# Mutating a minibinder against a JAB1/MPN/MOV34 domain

A tyrosine sitting just past the end of a helix marks one edge of this binding site. Beside it lies a hydrophobic patch, spread across that helix and the neighboring strands and rimmed with charged residues. The target is a JAB1/MPN/MOV34 metalloenzyme domain-containing protein from Candidatus Yanofskybacteria.

Target sequence: MDPPIVYIEKEPFLDMLFASVDTFRKECFGYILGSKPTRNNNCFKIVNVITVASTIKRANKEVRISKGCHERINKIFDKYPKEYPYIGWFHSHPEWGSIPGSHEMSDDDIQETIHSQSDVAVVIKISSRRRERLDWVLKTDGGIRGTFSDYVVDVNMYRIIQVENQNIPESLQIKAEAAIKVLNYANRK

Starting binder, 64 residues: SREELAQLARSIRVALRYFGGNPDAAHEFLQVLLEIVEQLPPEEREERRAVIEAYLREVDRARR

This is the structural model for those sequences.
Amino acid sequence: MDPPIVYIEKEPFLDMLFASVDTFRKECFGYILGSKPTRNNNCFKIVNVITVASTIKRANKEVRISKGCHERINKIFDKYPKEYPYIGWFHSHPEWGSIPGSHEMSDDDIQETIHSQSDVAVVIKISSRRRERLDWVLKTDGGIRGTFSDYVVDVNMYRIIQVENQNIPESLQIKAEAAIKVLNYANRK
Amino acid sequence: SREELAQLARSIRVALRYFGGNPDAAHEFLQVLLEIVEQLPPEEREERRAVIEAYLREVDRARR
Repeated sequence: MDPPIVYIEKEPFLDMLFASVDTFRKECFGYILGSKPTRNNNCFKIVNVITVASTIKRANKEVRISKGCHERINKIFDKYPKEYPYIGWFHSHPEWGSIPGSHEMSDDDIQETIHSQSDVAVVIKISSRRRERLDWVLKTDGGIRGTFSDYVVDVNMYRIIQVENQNIPESLQIKAEAAIKVLNYANRK
Repeated sequence: SREELAQLARSIRVALRYFGGNPDAAHEFLQVLLEIVEQLPPEEREERRAVIEAYLREVDRARR
């Protein structure tokens, strides 16, 4: 069975970008509201995001946000259901000094996604300033890459699947046509 | 920064709108946000706590 496609509306896409770039030297994170795949419609749809905070994740691994807070947020949204429930979380991977971050999920990211019972994880990699402006384009892994402000940004989305009793991230194809159109228009000016 | 606080306030309003004015859901959500804020570096806590506590006062008035 093919992996689901992730459709994302313009506003949540831009909200994640603004939050991530504004705090580009810190990890920012938040929660994703939308709809899950069904038997007749094999796609996710992201319609809102809630940006929570930025943090220096590696400074304190034992007390980091993952001490059940994300799962509790999920349970609150599940207890008071509306049209678009909690479906996942996002976080940014900033550049540390001159060392580029990764567009991939770390082991901690995988465990946090499982622990919070998230269906989708969004990773936003931010690279420091570039002179060249890059149009936002789809990558071969299904992610999206382009320039925003003075930064190059990669957006990748994953779900966790179980293969031979191991939890591994599976890359998902992103469809963000309205956001790409606006962002590419801004980049060409 | 002022931009980070504005983002937090906007995000709280999105969540409160999602809960349709349900003050119990809003209270639970804001309490978890406070726990998250207490896990941030000390210099980032006070202003964020103040924002969240302002919304909590509003929500708690509605719960009484």

The binder had three helices, and the first two made most of the contacts. Each round tried one mutation on the best design so far, the incumbent. All structures and outcomes here are computed predictions, untested in the lab.

1. V32T added a hydroxyl to the binder's second helix, where valine rested against target C69, R72 and I73. The predicted verdict on binding was no real change, so the starting design stayed. Threonine kept only I73, but the first helix gained contacts, including a salt bridge from binder R10 to target D15, which may have compensated.

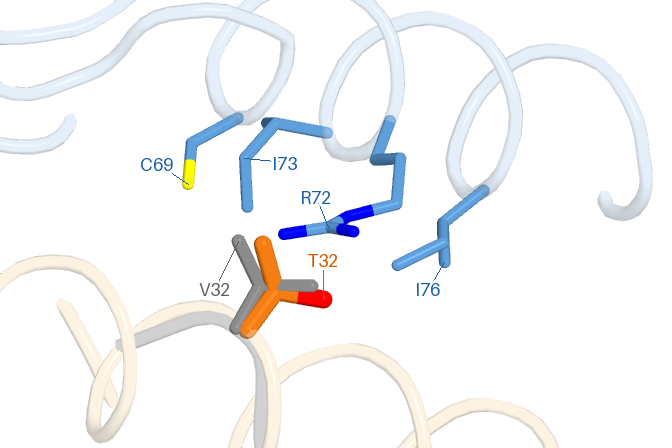
V32T beside target C69, R72, I73 and I76, with the old side chain gray, the new one orange and target residues blue. Throughout, dashed lines are the polar contacts of just the one model drawn; the text goes by what most predictions agree on, which may be fewer bonds.

2. E28Q neutralized a second-helix glutamate that touched target I76, formed a salt bridge with K79 and hydrogen-bonded to Y80. Modelled binding held steady, and the incumbent remained. Glutamine retained just the I76 contact, suggesting that the polar links contributed little.

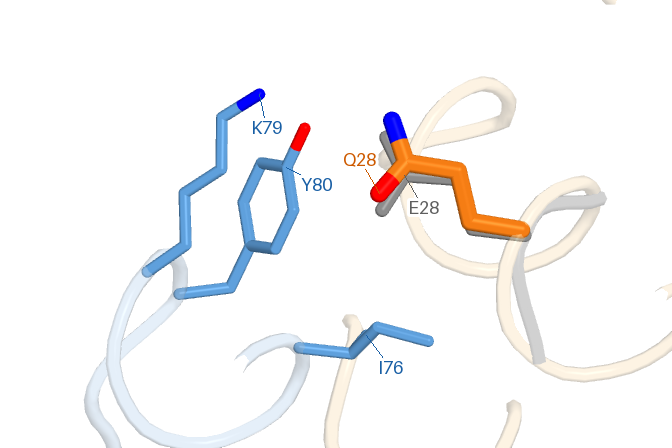
E28Q with target I76, K79 and Y80.

3. E28Y put an aromatic ring in place of that same glutamate, next to target I76, K79 and Y80. It weakened predicted binding and was dropped. Tyrosine also kept only I76. Since glutamine had lost the same links harmlessly, the ring's bulk was the likelier problem.

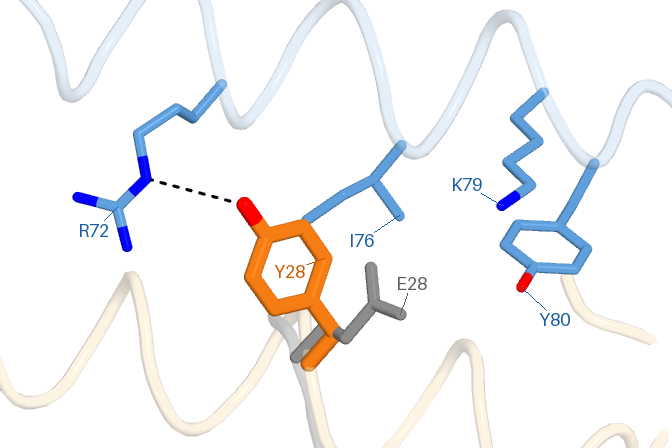
E28Y with target R72, I76, K79 and Y80.

4. V14S replaced a first-helix valine that grazed target N48, V49 and I50. Computed binding was far worse than the incumbent's, and valine stayed. Serine brushed only V49, while binder S11, Y18 and F29 all lost interactions. The valine may have helped seat the helix despite its light contacts.

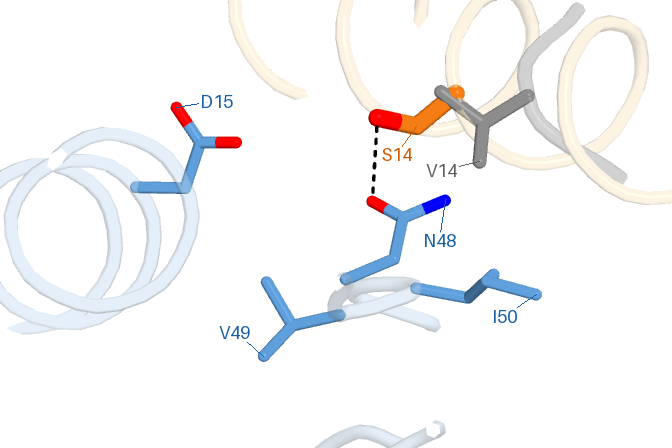
V14S with target D15, N48, V49 and I50.

5. F19Y added a hydroxyl to the first-helix ring lying against target I76 and F77. With it, the prediction was a large impairment, so it was discarded. Tyrosine touched the same residues, but binder Y18 lost its hydrogen bond to the target K82 backbone, and binder L40 left target A53. A polar tip probably fitted poorly in these greasy surroundings.

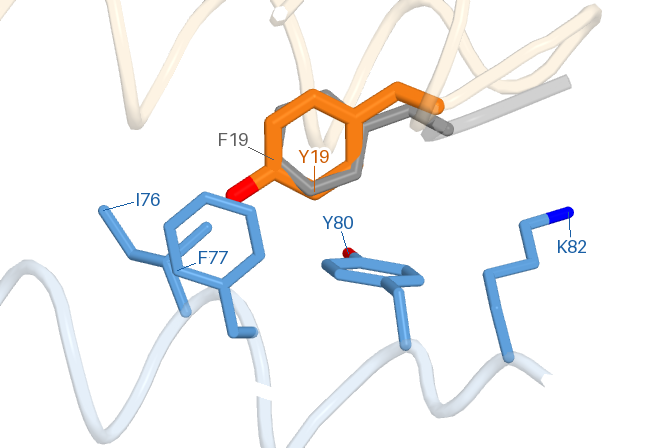
F19Y with target I76, F77, Y80 and K82.

6. A25V enlarged a second-helix alanine that sat against target Y80. The computed verdict was weaker binding, and alanine stayed. Valine lost Y80 and only skimmed I76, and the bond from binder Y18 to target K82 disappeared again. The branched side chain was plausibly too big for the space.

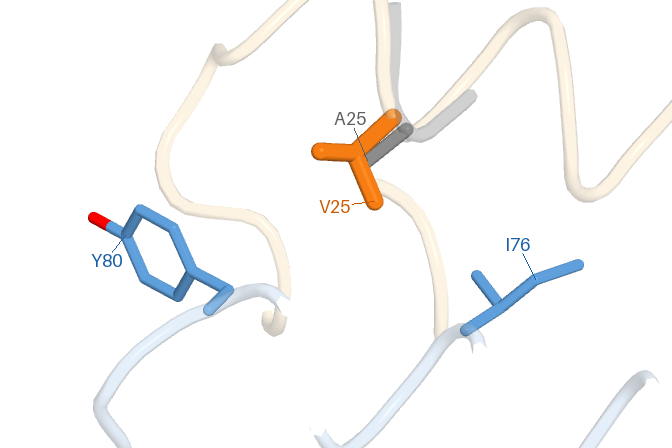
A25V with target I76 and Y80.

7. Q7R swapped a first-helix glutamine, which touched target A19, for arginine. Predicted binding improved, making this the new incumbent. Arginine kept A19, reached target D22 and T51, and formed a salt bridge with D22. Its longer reach may have helped, though this round could not separate length from charge.

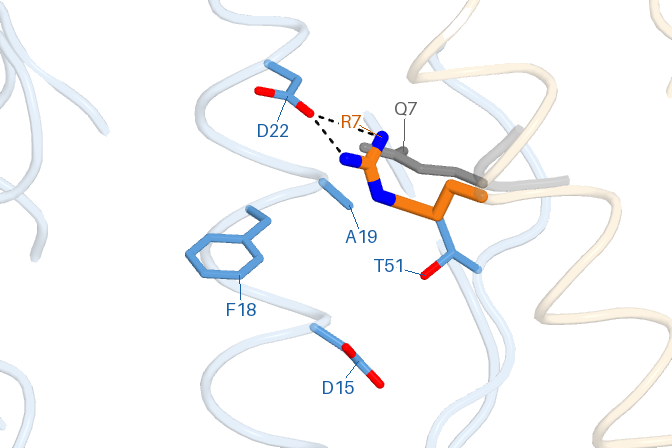
Q7R with target D15, F18, A19, D22 and T51.

8. N22F placed a ring in the loop between the binder's first two helices, where asparagine met target Y80. It sharply weakened modelled binding and was not kept. Phenylalanine touched target Y80 and K82, but binder E28 lost its bond to Y80 and binder Y18 left target Y84. The ring may have crowded its neighbors or strained the turn.

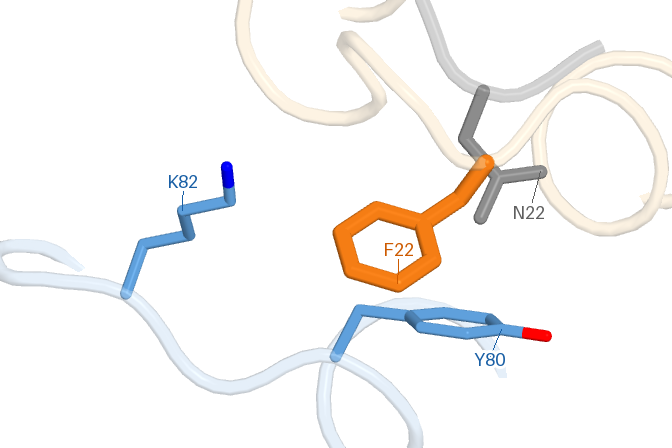
N22F with target Y80 and K82.

9. I36V trimmed a second-helix isoleucine nestled among target F29, V52, I65 and C69. Predicted binding afterwards was far below the incumbent's, so isoleucine stayed. Valine still reached target F29 and C69 but not V52 or I65. Removing one carbon apparently left a hydrophobic pocket underfilled.

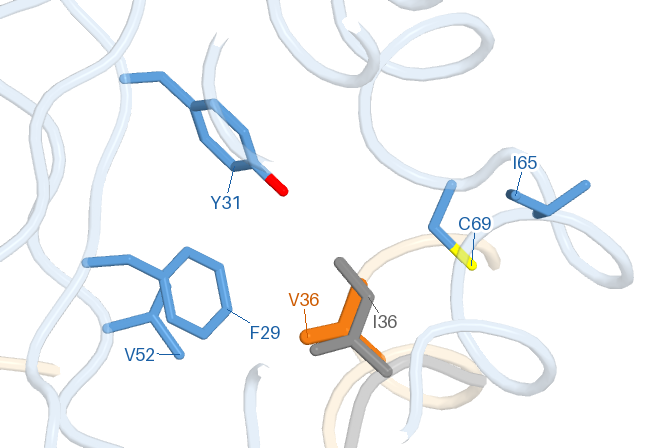
I36V with target F29, Y31, V52, I65 and C69.

10. L8T changed a first-helix leucine that made only glancing contact with target T51 and V52. Once it was introduced, computed binding fell steeply, and it was rejected. Threonine grazed the same residues, so the contacts did not explain the drop. Leucine may have supported the binder's own fold, and it favors helices more than threonine does.

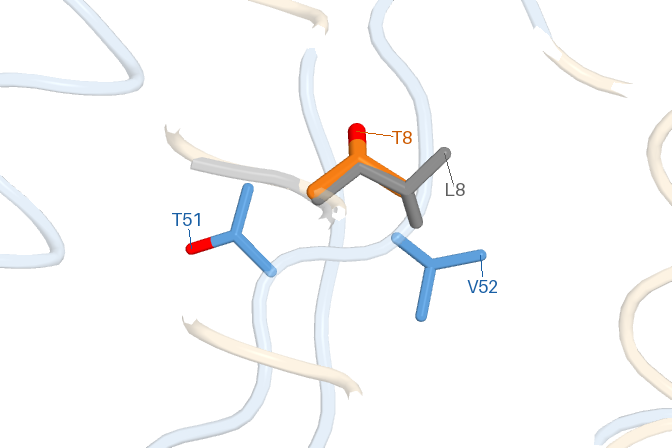
L8T with target T51 and V52.

11. F29L removed a ring from the binder's second helix that pressed on target I73 and F77. The modelled verdict was worse binding, leaving the incumbent in place. Leucine only brushed target I73, I76 and F77, and binder V32 lost target C69. The smaller side chain seemed unable to span the gap.

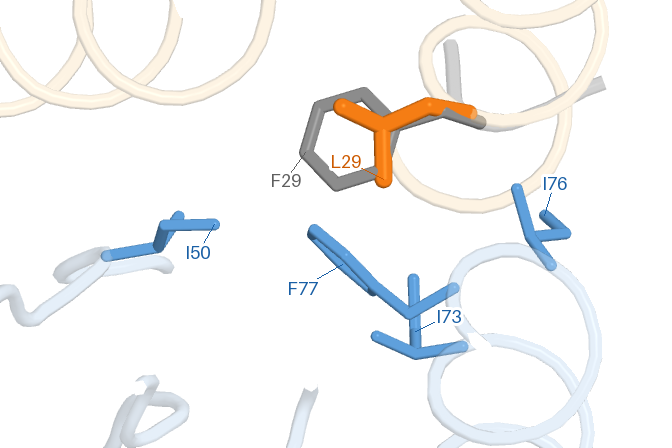
F29L with target I50, I73, I76 and F77.

12. Y18N shrank a first-helix tyrosine that contacted target L33, F77, K82, Y84 and P85 and hydrogen-bonded to the K82 backbone. Predicted binding improved, and this design took over as incumbent. Asparagine touched target L33 and E83, made a backbone-to-backbone hydrogen bond with E83 and bonded to the Y84 backbone. Binder F19 gained target K82, while binder D24 and E28 settled against target Y80 as binder N22 left it. The smaller residue probably let the target loop fit closer.

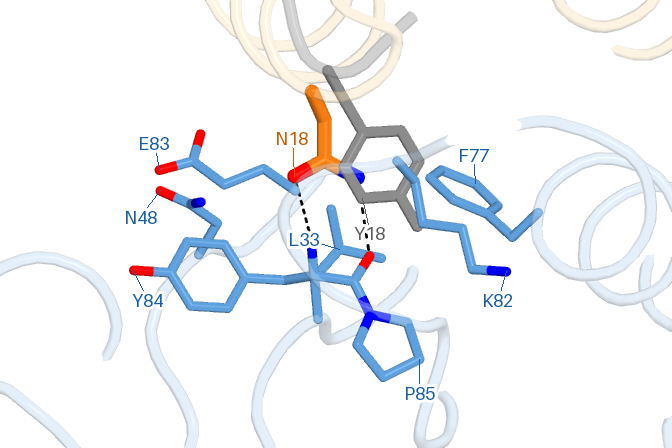
Y18N with target L33, N48, F77, K82, E83, Y84 and P85.

13. E44K reversed the charge of a third-helix glutamate that now rested on target T55. It greatly weakened computed binding and was set aside. Lysine formed a salt bridge with target D22, but binder E4 lost target T23 and its salt bridge with K26, ending up near the like-charged D22. Binder R7 also left target A19. The new pairing seemed to pull the binder out of position.

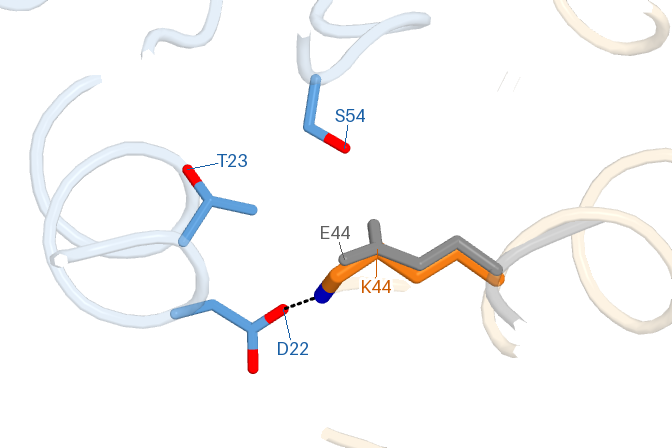
E44K with target D22, T23 and S54, the old binder overlaid on the new pose.

14. N18D put a negative charge on the binder asparagine that touched target L33 and bonded to the backbone of E83 and Y84. Modelled binding was much worse than the incumbent's, so asparagine remained. Aspartate still bonded to both residues, but it lost target L33 and sat close to the acidic side chain of E83. Binder E4 again lost target T23 and K26. With the size almost unchanged, repulsion was the likely cause.

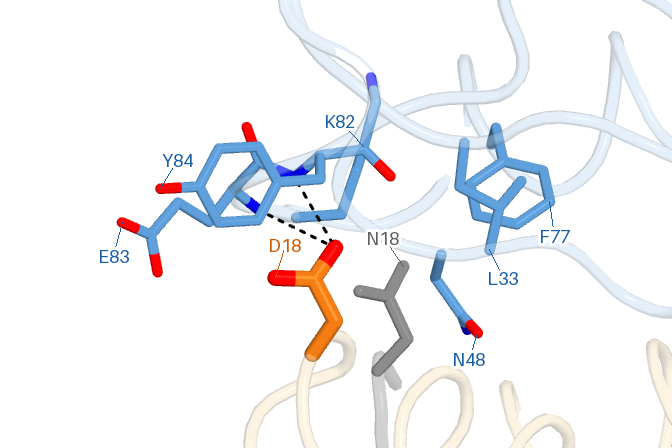
N18D with target L33, N48, F77, K82, E83 and Y84.

15. E28P brought proline into the second helix, replacing the glutamate that engaged target I76, K79 and Y80. With it in place, the prediction was essentially unchanged, and the incumbent stayed. Proline kept only I76, while binder D24 gained a hydrogen bond involving backbone with target Y80. The glutamate's links again looked dispensable, and proline was perhaps tolerated because it came early in the helix.

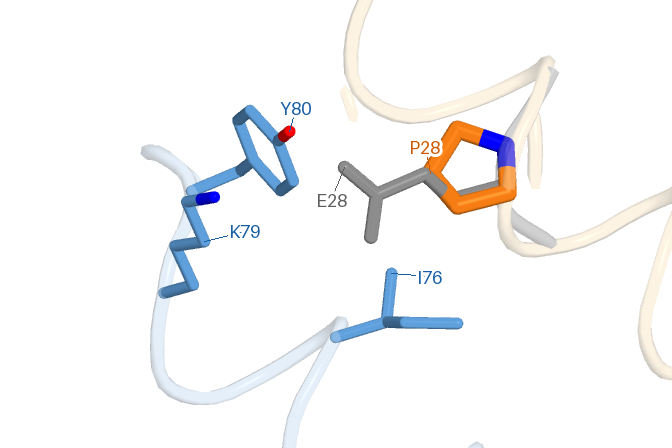
E28P with target I76, K79 and Y80.

16. R7M exchanged the binder arginine, which touched target A19 and T51 and paired with D22, for an uncharged side chain. The predicted verdict was steady binding, and arginine was retained. Methionine lay against A19 and D22, while binder R10 gained a salt bridge with target D15. Reach may therefore have mattered more than charge, unless that new bridge made up the difference.

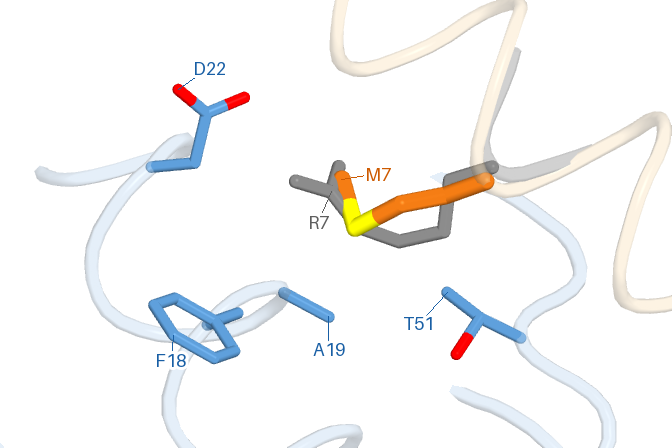
R7M with target F18, A19, D22 and T51.

17. E3V removed a first-helix negative charge lying near the acidic target D22. Computed binding stayed level, and the mutation was not adopted. Valine made only faint contact with D22, so any repulsion it relieved was probably mild.

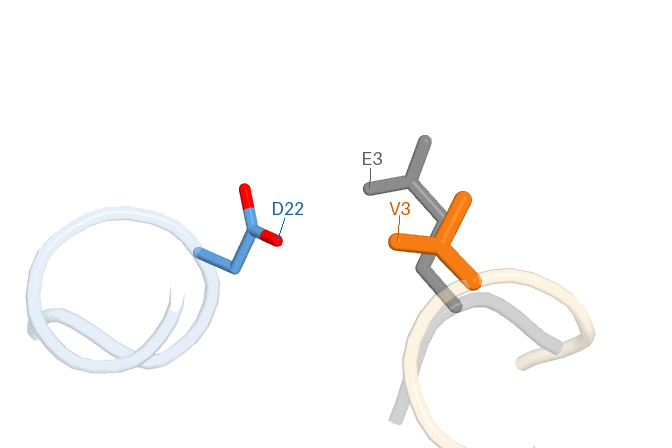
E3V with target D22.

The best design was the one from round 12, carrying Q7R and Y18N. It was predicted to bind far better than the start, with a confidently modelled interface.

Final binder: SREELARLARSIRVALRNFGGNPDAAHEFLQVLLEIVEQLPPEEREERRAVIEAYLREVDRARR

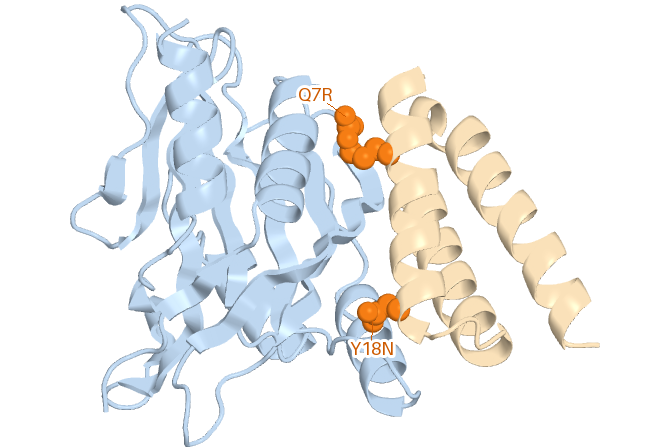
The final complex, with the target pale blue, the binder pale orange and the mutated side chains as orange spheres.

For this target, the predictions favored a snug hydrophobic center: binder F19 against target I76 and F77, binder F29 against target I50, I73 and F77, and binder I36 among target F29, V52, I65 and C69. Adding a hydroxyl at 19 or shrinking 29 or 36 was disfavored. So were small polar replacements for binder L8 and V14, although binder position 32 accepted threonine.

At the rim, the models preferred a long side chain, arginine or methionine, at binder position 7 near target A19 and D22. At binder position 18 they favored neutral asparagine, bonding to the backbone of target E83 and Y84, over tyrosine or aspartate. The charges at binder positions 3 and 28 appeared optional. The changes to avoid there, by these predictions, were a positive charge at binder position 44 and extra bulk at binder positions 22, 25 and 28, all beside target Y80.